# Side-chain swaps in a minibinder against methylmalonyl-CoA mutase

The target is methylmalonyl-CoA mutase from Thermodesulfobacteriota.

Target sequence: MGEKKIRILLTIARFDGHDRGVRQLARKLRDFGMEVIFTRFVLPRDVVTSAIQEDVDVVGISFSVGGHKSITSETIKGLRESKRGDILVIVGGVVPDDDVPELIRMGVGKTFGPGSSAADITQYIKDHVASVRE

Starting binder sequence: MIEELKKILEKMKYRAIFKLNKETGKFSLIYWDEKGEWKVLKVKLPAEEVFKFLKEQGFIPYPEKGYTNYYPKNFNQ

However plausible, all structures and binding outcomes here are computed predictions, not measurements.

## Round 1: E37V and W38R

Q: Binder E37 grazes target I104. Its strand 3 neighbour W38 rests against target D86, I87, L88, G109 and H128, hydrogen-bonding to the H128 backbone. Do E37V and W38R raise, lower or preserve predicted binding?

A: They raise it, making this design the incumbent, the best so far and the base for further swaps. V37 still grazes I104, while R38 touches L88 and bonds to the target backbone at both D86 and H128. Arginine's branched tip may suit bridging backbone oxygens, though neither swap is tested alone.

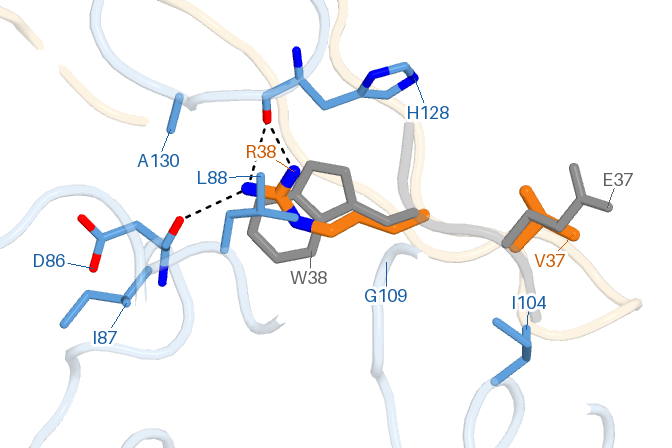
W38R and E37V, with old side chains gray, new ones orange, and target residues including D86, L88, I104 and H128 blue. These views use one predicted model apiece and draw its polar contacts as dashes; the text goes by what most predictions agree on, which may be fewer bonds.

## Round 2: K19W and V40F

Q: Binder K19, on strand 1, forms a salt bridge with target D86 near the like-charged R84. Binder V40, on strand 3, touches target H128. Would K19W and V40F be a gain or a loss for binding?

A: A large predicted loss. The binder cannot be placed reliably, perhaps because of the missing salt bridge or the added bulk.

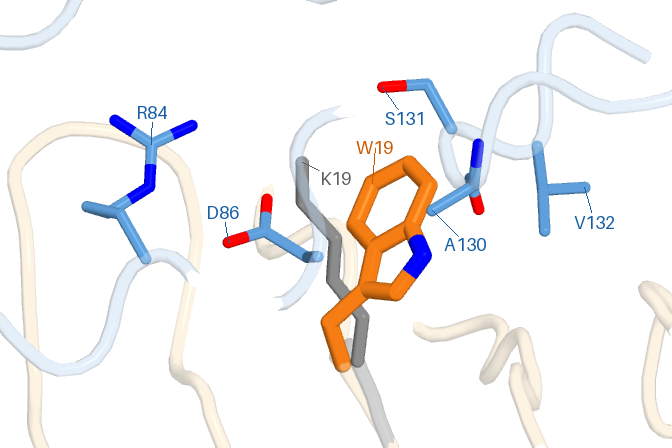
K19W laid onto the earlier pose, with target R84, D86 and A130.

## Round 3: K26W and R38M

Q: Binder K26, on strand 2, touches target V132, and binder R38 bridges the backbones of target D86 and H128. Are K26W and R38M a help, a hindrance or neither?

A: A major hindrance to predicted binding. W26 finds no lasting contact. M38 lies against target L88 and G109, but its side chain cannot donate hydrogen bonds, which may contribute.

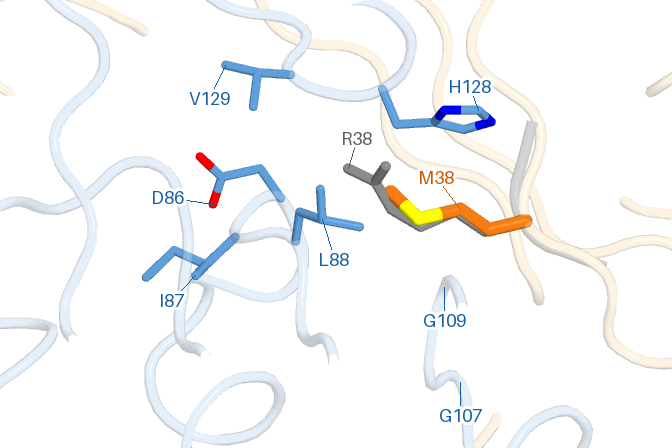
R38M with target D86, L88, G109 and H128.

## Round 4: I17F and N69S

Q: Binder I17, on strand 1, covers target G85. Binder N69, on strand 5, hydrogen-bonds to target D86 and the K83 backbone. Do I17F and N69S raise, lower or preserve binding?

A: They lower predicted binding sharply, leaving no trustworthy pose. Phenylalanine may crowd the target loop, or serine may be too short to reach it.

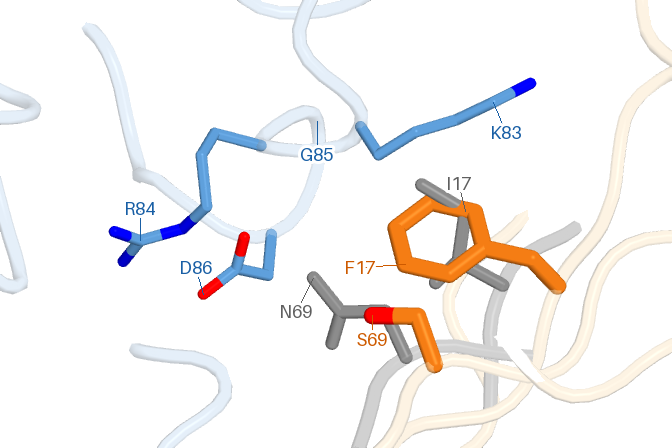
I17F and N69S with target K83, R84, G85 and D86.

## Round 5: Y67F and N76D

Q: Binder Y67, on strand 5, leans on target R84 and hydrogen-bonds to it. Binder loop residue N76 brushes target R80. Would Y67F and N76D be a gain or a loss?

A: A predicted gain, and both join the incumbent. F67 still leans on R84 without the hydrogen bond, and D76 forms a salt bridge with R80. The charge pair is a plausible cause, though its effect is not isolated.

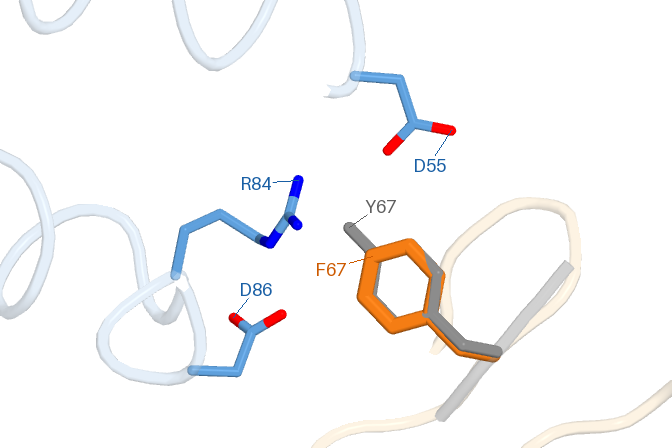
Y67F with target D55, R84 and D86.

## Round 6: E23K, K35G and F75W

Q: In the binder's loops, E23 has no steady target partner, K35 skims target I104 and R105, and F75 rests on target R80. What is the verdict on E23K, K35G and F75W: help, hindrance or neither?

A: A hindrance, as modelled. Contacts at all three positions stay much the same, and binder W32 gains a hydrogen bond to the target G107 backbone. The contacts do not explain the decline.

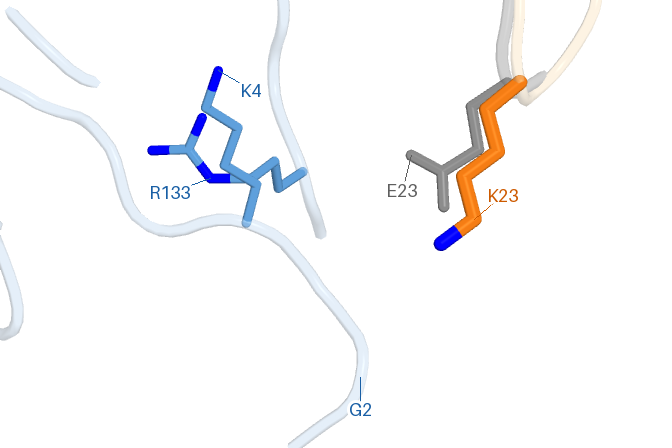
E23K with target G2, K4 and R133.

## Round 7: R38M and F75E

Q: Binder R38 bonds to the target backbone at D86 and H128, while binder F75 meets target R80. Do R38M and F75E raise, lower or preserve computed binding?

A: They lower it. M38 again touches target L88 and G109, E75 forms salt bridges with target R80 and K83, and binder R15 bonds to the target R105 backbone. These additions apparently fail to offset losing the arginine's bonds and the phenylalanine's packing.

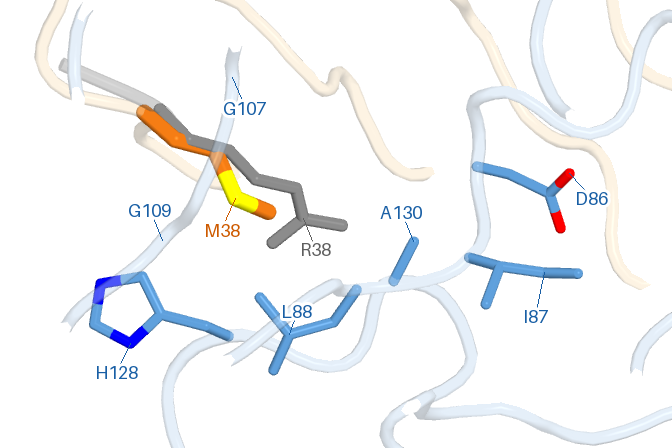
R38M with target D86, L88, G109 and H128.

## Round 8: S28D and F67Q

Q: Binder S28, on strand 2, touches target A130 and hydrogen-bonds to its backbone. Binder F67 lies against target R84. Would S28D and F67Q bring a gain or a loss?

A: A predicted loss. D28 still touches A130 but bonds to the target S131 backbone instead, as binder N21 now does too. Q67 only grazes target D55, R84 and D86. The shifted bond or the looser packing on R84 could be responsible.

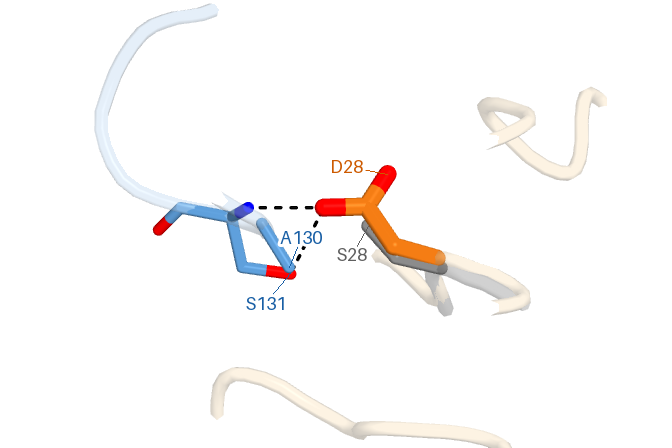
S28D with target A130 and S131.

## Round 9: R38P and F67M

Q: Binder R38 holds the target backbone at D86 and H128, and binder F67 covers target R84. Do R38P and F67M help, hinder or do neither?

A: They greatly hinder predicted binding, and no dependable pose emerges. Proline cannot donate hydrogen bonds and tends to disrupt strands, making it a likely contributor.

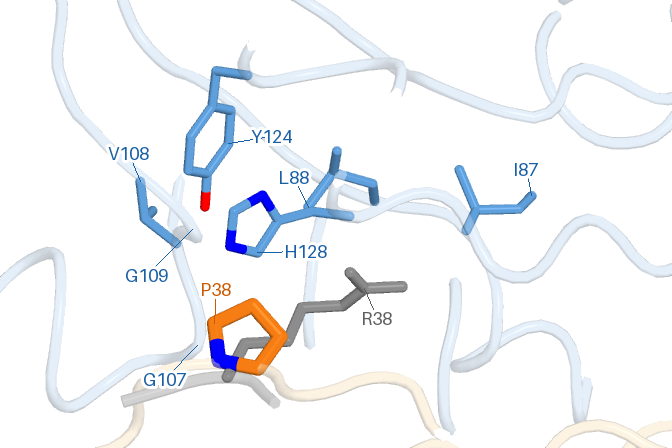
R38P with target L88, G109 and H128.

## Round 10: R38K and F67E

Q: The incumbent still has R38 on target D86, L88 and H128, and F67 on target R84. Do R38K and F67E raise, lower or preserve binding?

A: They lower it steeply in the prediction, and the binder's placement is uncertain. Lysine keeps the charge but may not span both backbone sites, while glutamate offers R84 an opposite charge at the cost of the ring.

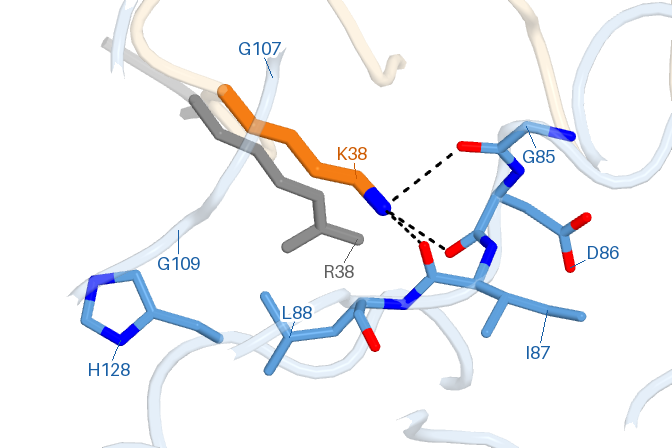
R38K with target D86, L88 and H128.

## Round 11: K35Y and K42D

Q: Binder K35 skims target I104 and R105, and binder K42, on strand 3, touches target E134. Would K35Y and K42D be a gain or a loss?

A: Neither one: predicted binding is about the same, so the incumbent stays. Y35 skims the same pair, and D42 leaves E134 to brush target S131 and V132. The E134 contact may be worth little.

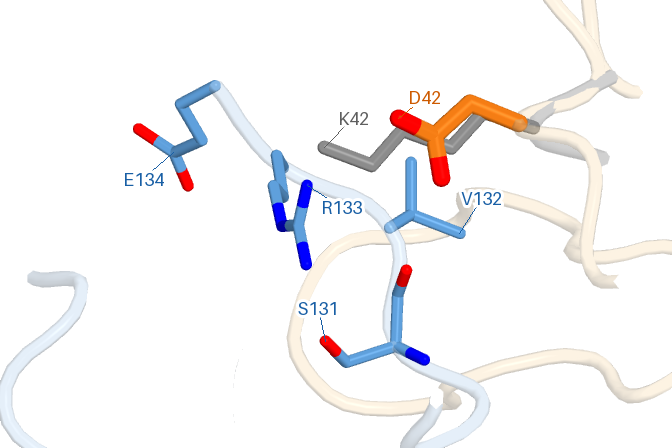
K42D with target S131, V132, R133 and E134.

## Round 12: N21L, F67Y and N69Y

Q: Binder N21, on strand 1, grazes target S131 and R133. Binder F67 covers target R84, and binder N69 bonds to target K83 and D86. Are N21L, F67Y and N69Y a help, a hindrance or neither?

A: A severe hindrance, as computed. L21 just reaches target R133, and Y67 leaves R84 to graze target S131. Y69 bonds to R84 and touches D86, but loses the asparagine's hydrogen bonds. Binder W32 and D76 add contacts with target G107 and R80, respectively. Since Y67 sits on R84 in the starting design, the bulkier Y69 may be displacing it.

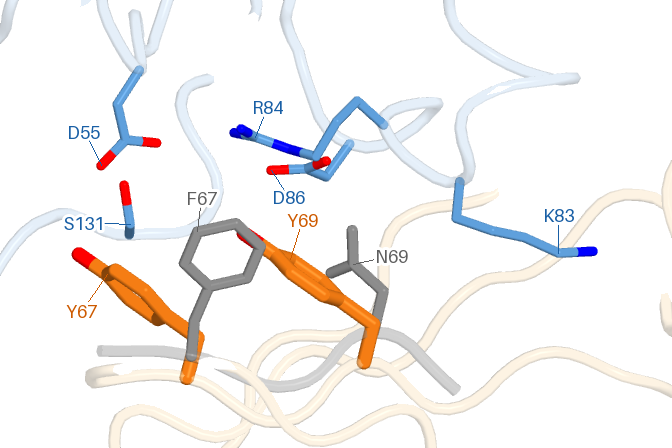
N69Y and F67Y with target K83, R84, D86 and S131.

## Round 13: K26I and Y71D

Q: Binder K26 now brushes target E134. Binder Y71, on strand 5, rests on target K83 and bonds to the target backbone at R84 and G85. Do K26I and Y71D raise, lower or preserve binding?

A: They lower expected binding greatly, with no reliable pose. Aspartate probably lacks the reach and surface to replace tyrosine, though K26I may share the blame.

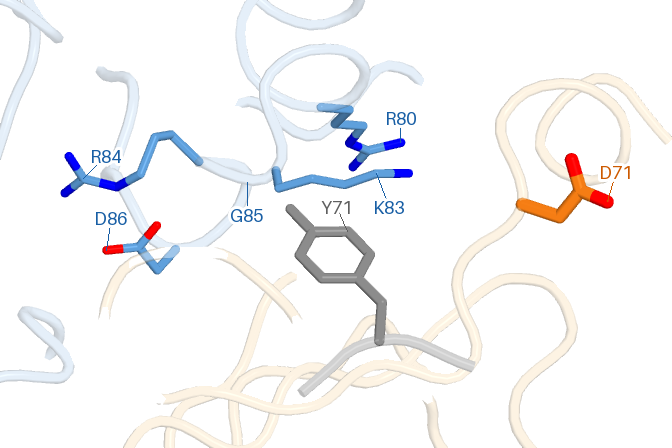
Y71D laid onto the earlier pose, with target K83, R84 and G85.

## Round 14: K35N, K42R and F53L

Q: Binder K35 skims target I104 and R105, binder K42 touches target E134, and F53, in binder helix 2, has no steady target contact. Would K35N, K42R and F53L be a gain or a loss?

A: A predicted gain, and all three enter the incumbent. R42 hydrogen-bonds to the target backbone at V129 and A130. Contacts at N35 and L53 are unchanged, and binder I30 loses touch with target D86. The arginine's bonds are the likeliest explanation, but the swaps are not separated.

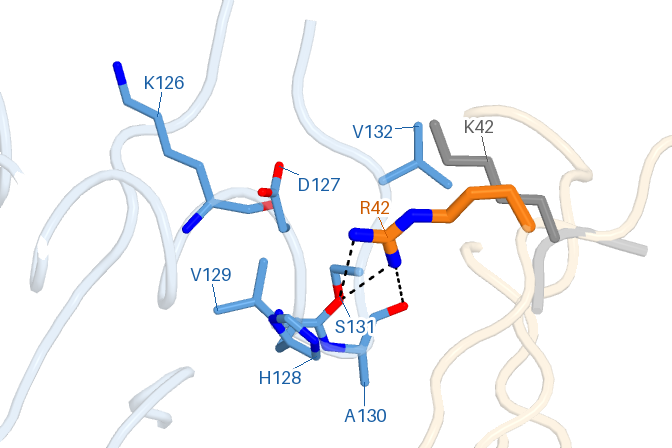
K42R with target H128, V129, A130 and S131.

## Round 15: R38Y and V40L

Q: Binder R38 bridges target D86 and H128 while touching L88 and G109, and binder V40 meets target H128. What is the verdict on R38Y and V40L: help, hindrance or neither?

A: A predicted hindrance. Y38 keeps the packing and the H128 bond but loses the D86 bond. Binder L40 and S28 gain packing against target A130, and binder I30 regains target D86, while binder R42 loses its A130 bond. Extra packing seems a poor trade for these backbone hydrogen bonds.

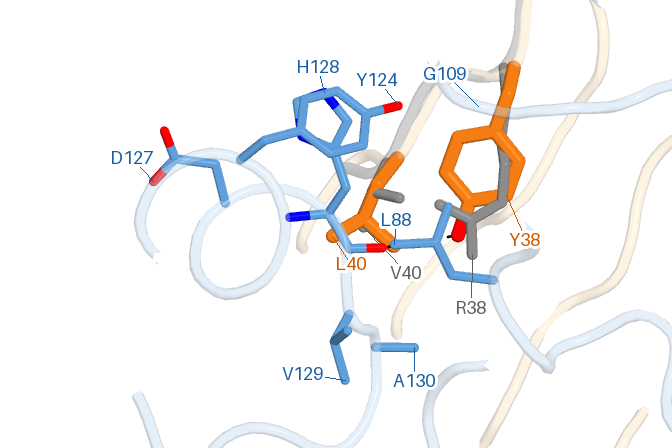
R38Y and V40L with target L88, G109, H128 and A130.

## Round 16: I17D and Y71K

Q: Binder I17 covers target G85, and binder Y71 bonds to the target backbone from K83 to G85. Do I17D and Y71K raise, lower or preserve binding?

A: They lower modelled binding sharply, and the pose is unresolved. Aspartate may bring an unwelcome charge near target D86, and flexible lysine may be a poor substitute for tyrosine's ring and hydroxyl.

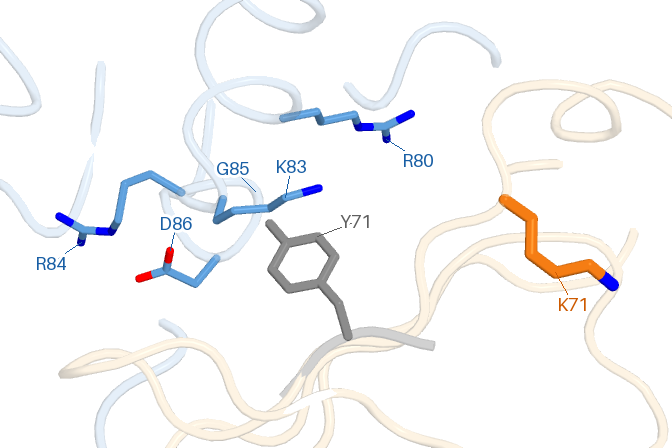
Y71K laid onto the earlier pose, with target K83, R84 and G85.

## Round 17: I30L, Y62K and Y71H

Q: Binder I30, on strand 2, touches target A130. Binder Y62, on strand 4, rests on target K83, as does the backbone-bonding Y71. Would I30L, Y62K and Y71H be a gain or a loss?

A: A large computed loss. L30 shifts to target D86 and binder N21 bonds to the target V132 backbone, but K62 and H71 make no lasting target contact. Removing both tyrosines probably loosens the hold around K83.

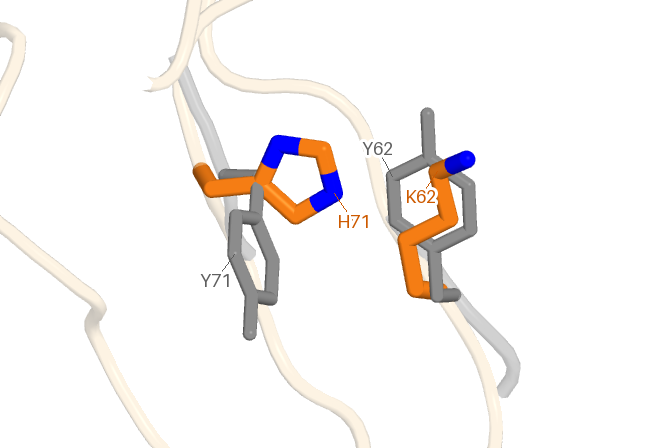
Y71H and Y62K, with the old binder laid onto the new pose and no target residue close enough to draw.

## Round 18: W32E, Y62D and F67S

Q: Binder W32, on strand 2, grazes target R80, G85 and G107. Binder Y62 and F67 lean on target K83 and R84, respectively. Are W32E, Y62D and F67S a help, a hindrance or neither?

A: A major hindrance to predicted binding. E32 forms a salt bridge with R80, but D62 hardly reaches K83 and S67 has no steady partner. Binder V40 leaves target H128, and binder Y71 loses its bonds to target R84 and G85, while binder N21 and T24 gain bonds around target S131 and V132. Without the three rings, the binder seems to shift.

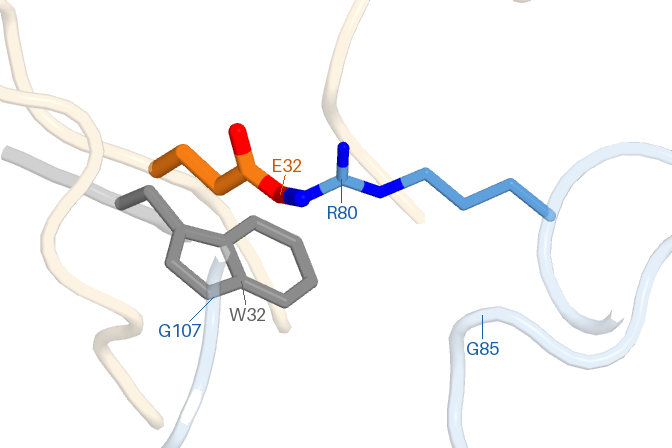
W32E with target R80, G85 and G107.

## The resulting design

The round 14 design is the overall best, predicted to bind far better than the start, with a confidently modelled interface. It carries K35N, E37V, W38R, K42R, F53L, Y67F and N76D.

Final binder sequence: MIEELKKILEKMKYRAIFKLNKETGKFSLIYWDENGVRKVLRVKLPAEEVFKLLKEQGFIPYPEKGFTNYYPKNFDQ

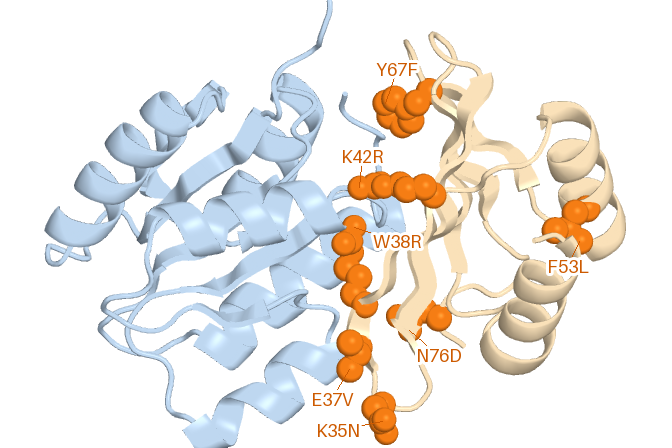
The whole final complex, with the target pale blue, the binder pale orange, and side chains that differ from the start as orange spheres.

## What this target wants

Every round combines swaps, so preferences at single positions are inferences.

The predictions favor a close hold on the target loop from K83 to D86. On the binder, that means aromatic rings at 62 and 67 against target K83 and R84, tyrosine at 71 and asparagine at 69 for hydrogen bonds, isoleucine at 17 over target G85, and lysine at 19 paired with target D86.

They also favor side chains that bond to the target's backbone: arginine at binder position 38 for target D86 and H128, arginine at 42 for target V129 and A130, and serine at 28 for target A130. Binder I30 and V40 supply compact packing nearby, while binder F75 and D76 offer target R80 a ring and an opposite charge.

The predictions disfavor designs that replace binder R38, enlarge V40, resize N69, or trade the rings at 62, 67 and 71 for charged or smaller polar side chains, even when a new salt bridge forms elsewhere.